# Reading a minibinder's interface with AZC_3451

The binder covers a helical surface of UPF0437 protein AZC_3451 from Azorhizobium caulinodans. Lysines lie at one end, alanine, valine and methionine in the middle, and acidic side chains at the other end.

Target sequence: MSDIETLKAEIKKLSAKSVNAKMNLHDLSEDLPTNWQSILEVAQETYNTFKTLEDARKKLKELEAGAAA

Starting minibinder, 92 residues: SEMYLSEAELKELLLEFIEIVVKGGDSEYIDRILSKLTVAELKVLADLLKKEIIALIEEGEDEYFDKYIRFRERIWAAVKKQQALDAAAAQQ

Backbone model:
């Protein structure tokens, strides 16, 4: 599997992880004040997953541009 | 709140609902059944549907994604409605 194909597979997993984090954030919001103590933890996980996904997409774009050259 | 249906029974119910939602069937039946579930059961149903959505993404299936997301919103609306009914009953 090429480096580009490997990164594409990772981005799919990160996308799934990011949607999961987004749904957890949504559910916490709907259920407040239940579990309010988890707000900062859930928000941090959401930020981390979206940041990781964005970085991976940028890396893929760089690799694809280099391959086309 | 109380659990009258097991997680396995709720999973079977969810799969039935997904089939209806995917085929564009009449959703009045779904809403009627959701109204009979407890808050705890509805939350399990929402969690089970979350797992199905993740599986769709991992499989690269996005044709029904919006329908699943909208169905999940309906389940959460049912949660909040049942919480209000439970609160009203506690006032009796």

All structures and binding changes here are computed, and none is confirmed by experiment. Each design makes a few swaps in the running best binder, which at first is the starting sequence.

## Design 1

On binder helix 3, lysine 50 touches target Met23 and hydrogen-bonds to Asn24, while isoleucines 54 and 57 cover target Ala16 and Val19. Which direction does binding move with lysine 50 to tyrosine, isoleucine 54 to serine and isoleucine 57 to asparagine?

Prediction: Sharply downward. No reliable pose emerges. Polar replacements probably suit the hydrophobic patch poorly, though the tyrosine may share the blame.

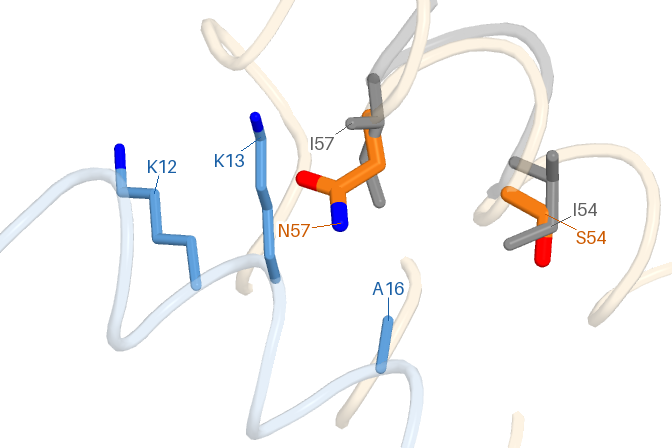
Isoleucine 57 to asparagine and isoleucine 54 to serine, old binder overlaid on the new pose, with old side chains gray, new ones orange and target Lys12, Lys13 and Ala16 blue. These views use one predicted model apiece and draw its polar contacts as dashes; the description keeps to bonds found in a majority of the models.

## Design 2

Binder Ile54 spans target Ala16, Val19, Asn20 and Met23. On binder helix 4, Trp76 lies against target His26, Asp27, Glu30 and Asp31, and binder Lys80 pairs with that glutamate. Would you keep or drop isoleucine 54 to valine, tryptophan 76 to arginine and lysine 80 to arginine?

Prediction: Keep them; modelled binding improves, and this becomes the running best. The valine retains only target Asn20. Binder Arg76 forms salt bridges with target Asp27, Glu30 and Asp31, and binder Arg80 preserves its predecessor's bridge. Complementary charge may help, but no swap is tested alone.

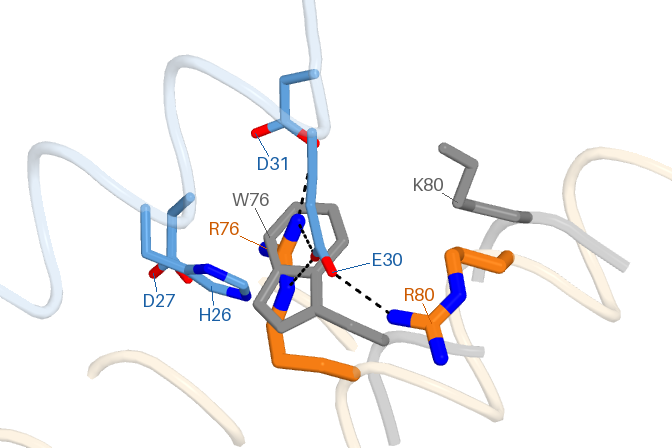
Tryptophan 76 to arginine and lysine 80 to arginine, beside target His26, Asp27, Glu30 and Asp31.

## Design 3

Consider leucine 14 to valine and glutamate 16 to serine, both on helix 1 without steady target contact, plus the salt-bridging arginine 76 to tryptophan. Does this variant lose affinity?

Prediction: Yes, computed affinity falls. The tryptophan hydrogen-bonds to target Asp27 but cannot form salt bridges. That may be the cost, or the helix 1 swaps may unsettle the fold.

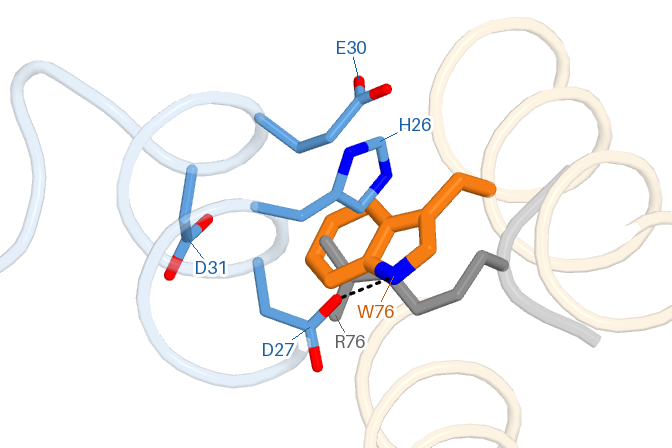
Arginine 76 to tryptophan, facing target His26, Asp27, Glu30 and Asp31.

## Design 4

Binder Ile53 rests on target Met23, and binder Arg76 engages the acidic cluster. Would one anticipate weaker binding from isoleucine 53 to tyrosine with arginine 76 to threonine?

Prediction: Yes, much weaker binding is expected. The binder cannot be placed with confidence. Tyrosine may crowd the methionine, while threonine is probably too short to span the acids.

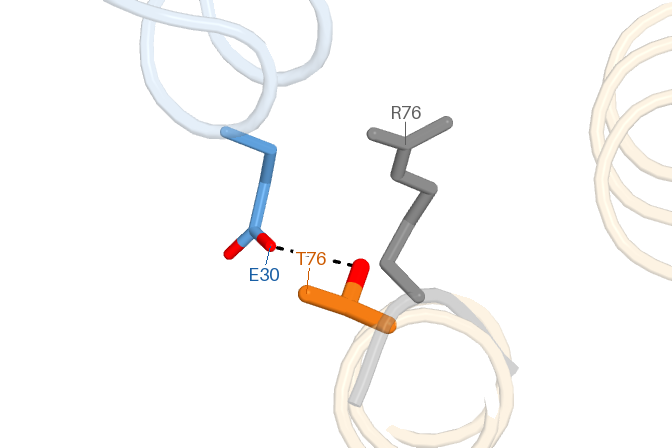
Arginine 76 to threonine near target Glu30, with the old binder overlaid on the new pose.

## Design 5

Binder Lys43 pairs with target Asp31, binder Ile53 meets target Met23, and binder Ile57 covers target Ser15, Ala16 and Val19. Do lysine 43 to glutamine, isoleucine 53 to tryptophan and isoleucine 57 to serine bring stronger binding?

Prediction: No, modelled binding weakens greatly. The pose is uncertain, plausibly because a charge pair is removed while the hydrophobic face is reshaped.

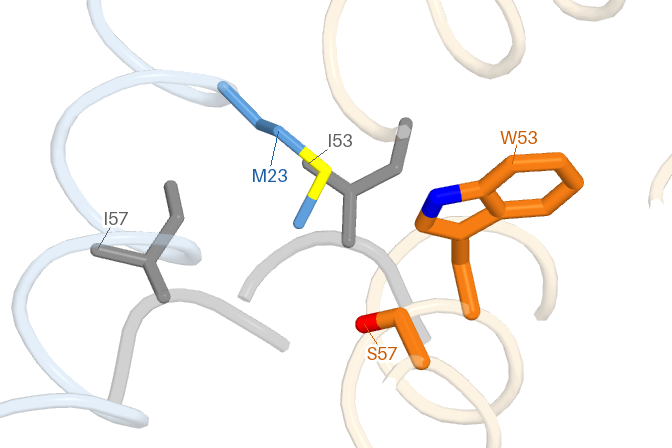
Isoleucine 57 to serine and isoleucine 53 to tryptophan, with target Met23 and the old binder superimposed on the new pose.

## Design 6

On binder helix 4, Phe65 has no steady partner and Gln83 only grazes target Asp31. Do phenylalanine 65 to tyrosine and glutamine 83 to lysine compromise binding?

Prediction: They don't; they strengthen it in the model, and both are carried forward. The lysine forms a salt bridge with target Asp31, while the tyrosine just brushes target Val19. The added charge pair is the likelier explanation, though the swaps are not separated.

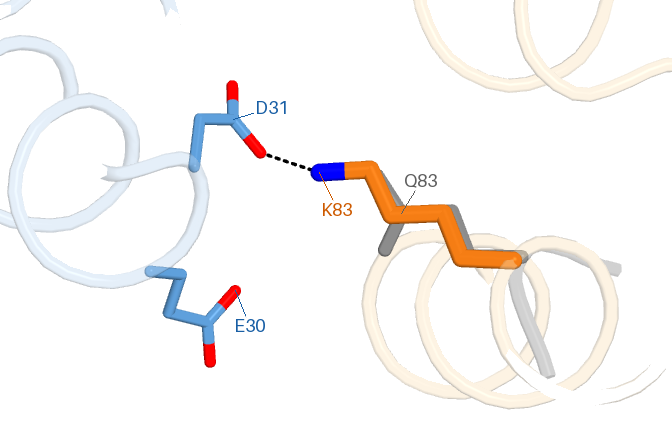
Glutamine 83 to lysine, beside target Glu30 and Asp31.

## Design 7

Binder Ile57 sits on target Ser15, Ala16 and Val19, binder Glu73 skims target His26, and binder Arg76 bridges the acids. Which way does binding move with isoleucine 57 to tyrosine, glutamate 73 to phenylalanine and arginine 76 to lysine?

Prediction: Steeply downward. Both rings keep the old partners. The new lysine pairs with target Asp27 and Glu30 but misses Asp31, which also loses its bridge to binder Lys43. The bulky tyrosine may disturb how helix 3 sits, and lysine offers fewer hydrogen-bond donors than arginine.

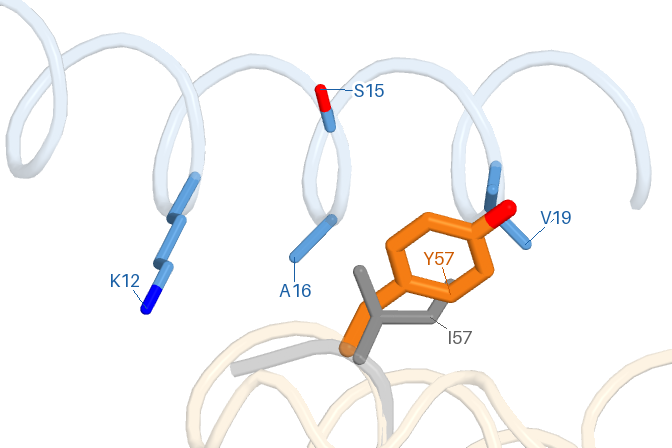
Isoleucine 57 to tyrosine, against target Lys12, Ser15, Ala16 and Val19.

## Design 8

Binder Asp47 lies near the like-charged target Asp27, one of the acids held by binder Arg76. Would you keep or drop aspartate 47 to asparagine with arginine 76 to tyrosine?

Prediction: Either way; computed binding hardly shifts, so the running best stands. The tyrosine lies along target His26, Asp27 and Glu30 and hydrogen-bonds to Asp27, while binder Lys83 trades its salt bridge for a backbone hydrogen bond to target Glu30. Ring packing and relief of repulsion may offset the lost bridges.

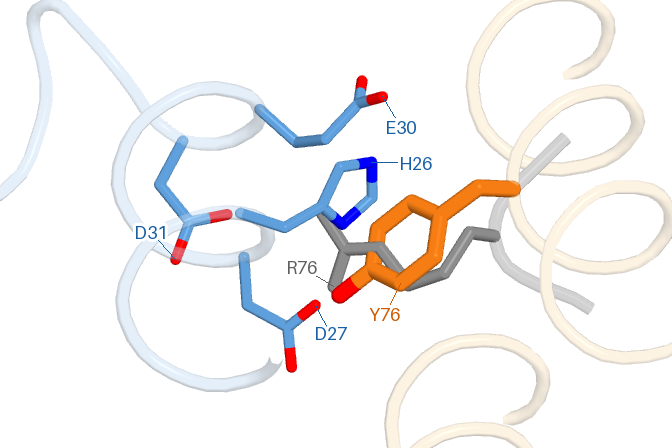
Arginine 76 to tyrosine, facing target His26, Asp27, Glu30 and Asp31.

## Design 9

Take isoleucine 57 to tyrosine, over target Ser15, Ala16 and Val19; glutamate 73 to serine, at the edge of target His26; and arginine 80 to tryptophan, where the arginine pairs with target Glu30. Is affinity lost?

Prediction: Yes, a large loss is expected. The tyrosine keeps the isoleucine's partners, and the tryptophan touches the glutamate without a salt bridge. Binder Lys43 again loses target Asp31, which suggests that tyrosine at 57 has effects along the helix.

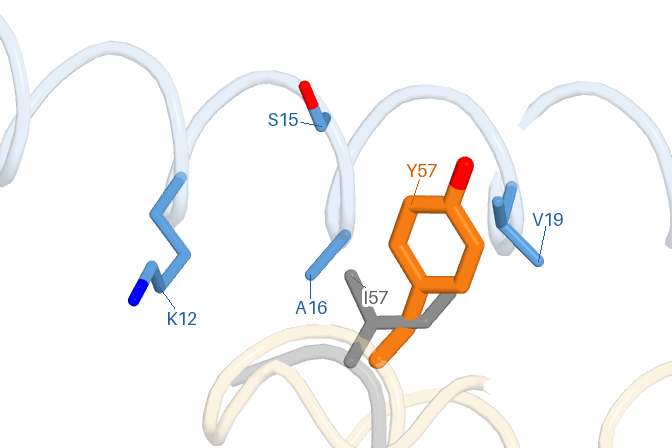
Isoleucine 57 to tyrosine, with target Lys12, Ser15, Ala16 and Val19.

## Design 10

Binder Val22, on helix 1, and Phe71 and Gln82, on helix 4, make no lasting target contact. Would one anticipate poorer binding from valine 22 to isoleucine, phenylalanine 71 to leucine and glutamine 82 to lysine?

Prediction: Yes, slightly weaker binding is anticipated. The replacements also stay off the target, so contacts do not explain the dip.

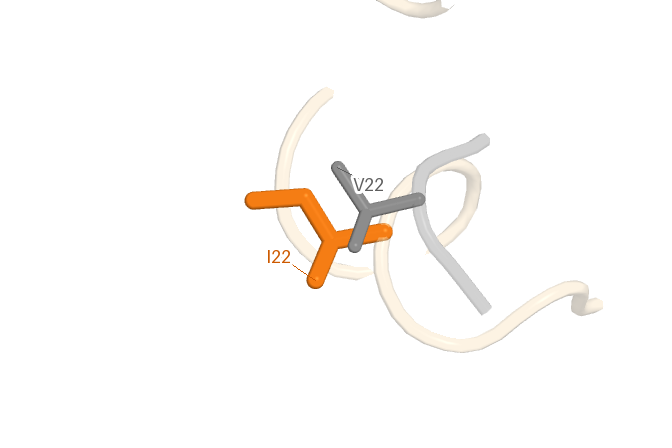
Valine 22 to isoleucine, with no target residue near enough to draw.

## Design 11

Binder Lys43 bridges to target Asp31, binder Asp47 sits near target Asp27, and Gly60, in a binder loop, grazes target Lys12. Do lysine 43 to proline, aspartate 47 to asparagine and glycine 60 to tryptophan outdo the running best?

Prediction: No, modelled binding is far weaker. The bridge vanishes, the tryptophan reaches target Val19, and the pose shifts, with binder Lys50 and Ile53 leaving target Met23. Proline may distort helix 3, and the loop may need glycine's flexibility.

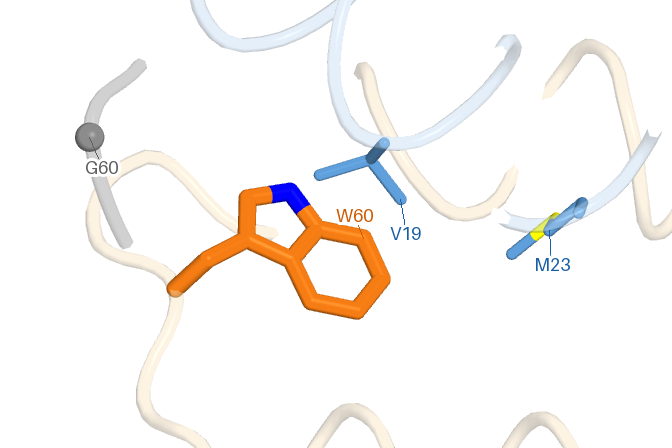
Glycine 60 to tryptophan, with target Val19 and Met23 and the old binder overlaid on the new pose.

## Design 12

Binder Ile57 covers target Ser15, Ala16 and Val19, binder Glu59 has no steady partner, and binder Arg76 holds the acids. Is binding compromised by isoleucine 57 to valine, glutamate 59 to lysine and arginine 76 to tryptophan?

Prediction: No; computed binding strengthens, giving a new running best. The valine keeps the same partners, and the lysine lightly touches target Lys12. The tryptophan covers target His26, Asp27 and Glu30, hydrogen-bonding to Asp27. Since the same swap at 76 accompanies a loss in design 3, the other swaps probably matter; valine may simply fit more snugly.

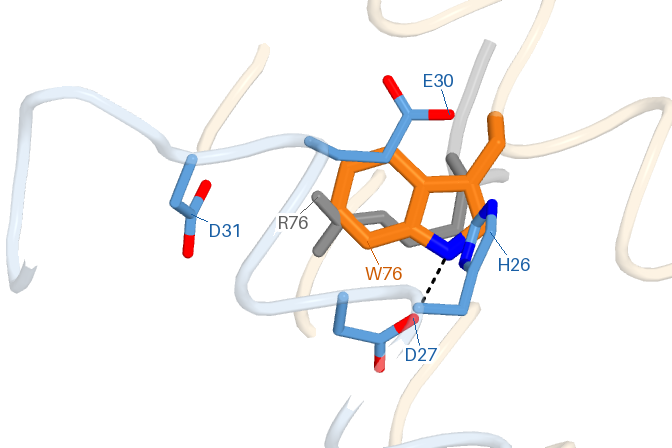
Arginine 76 to tryptophan, alongside target His26, Asp27, Glu30 and Asp31.

## Design 13

Binder Arg72 lies on target Met23 and pairs with Asp27, binder Lys43 pairs with target Asp31, and binder Trp76 covers target His26, Asp27 and Glu30. Where does binding go with lysine 43 to histidine, arginine 72 to threonine and tryptophan 76 to arginine?

Prediction: Far downward. The histidine scarcely reaches target Asp31, and the threonine loses contact. The new arginine meets target His26 and bridges to Asp27, but apparently cannot make up for the losses at binder positions 43 and 72.

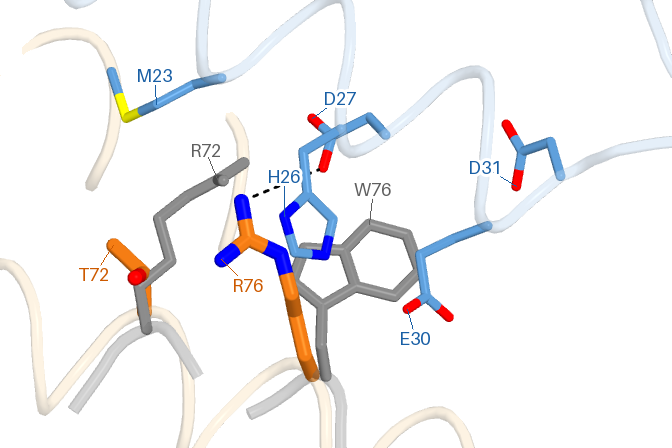
Tryptophan 76 to arginine and arginine 72 to threonine, near target Met23, His26, Asp27, Glu30 and Asp31.

## Design 14

Binder Val57 rests on target Ser15, Ala16 and Val19, binder Lys59 skims target Lys12, and binder Arg80 pairs with target Glu30. Would you keep or drop valine 57 to histidine, lysine 59 to tyrosine and arginine 80 to glutamine?

Prediction: Drop them; modelled binding suffers. The histidine adds a hydrogen bond to target Ser15, the tyrosine finds no steady partner, and the glutamine hydrogen-bonds to the backbone of target Glu30. These bonds probably fail to repay a lost salt bridge and a polar ring on the hydrophobic patch.

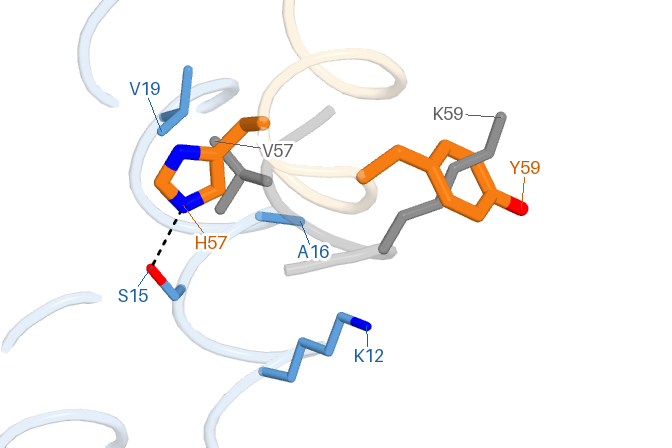
Valine 57 to histidine and lysine 59 to tyrosine, near target Lys12, Ser15, Ala16 and Val19.

## What does this target want?

Design 12 is the overall best, with a confidently modelled interface and far better predicted binding than the start. It carries Val54, Val57, Lys59, Tyr65, Arg80 and Lys83, with position 76 back at tryptophan.

Final sequence: SEMYLSEAELKELLLEFIEIVVKGGDSEYIDRILSKLTVAELKVLADLLKKEIVALVEKGEDEYYDKYIRFRERIWAAVRKQKALDAAAAQQ

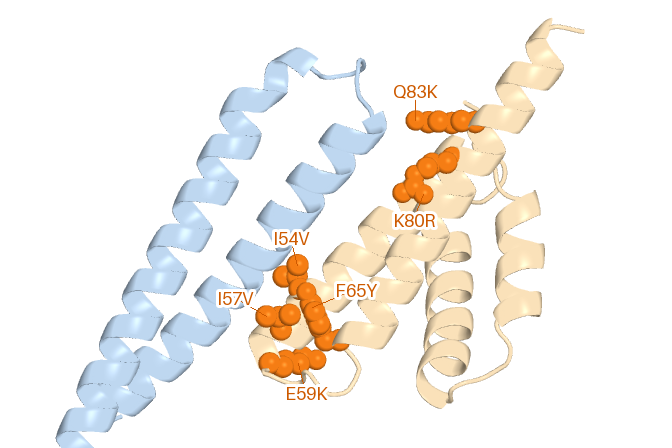
The final complex, with the target pale blue, the binder pale orange and side chains that differ from the start as orange spheres.

The predictions favor compact aliphatic side chains at binder positions 53, 54 and 57, covering the target from Ser15 to Met23, with binder Lys50 reaching target Asn24. They also favor positive charges at binder positions 43, 72 and 80, and perhaps 83, facing target Asp27, Glu30 and Asp31. Binder position 76 appears to accept arginine, tryptophan or tyrosine, all large hydrogen-bond donors with a flat group.

The predictions disfavor rings at binder positions 53 and 57, polar groups on the hydrophobic patch, proline in helix 3 alongside a bulky residue at 60, and removal of the charges at 43, 72 or 80. Because every design combines swaps, each of these preferences remains an inference.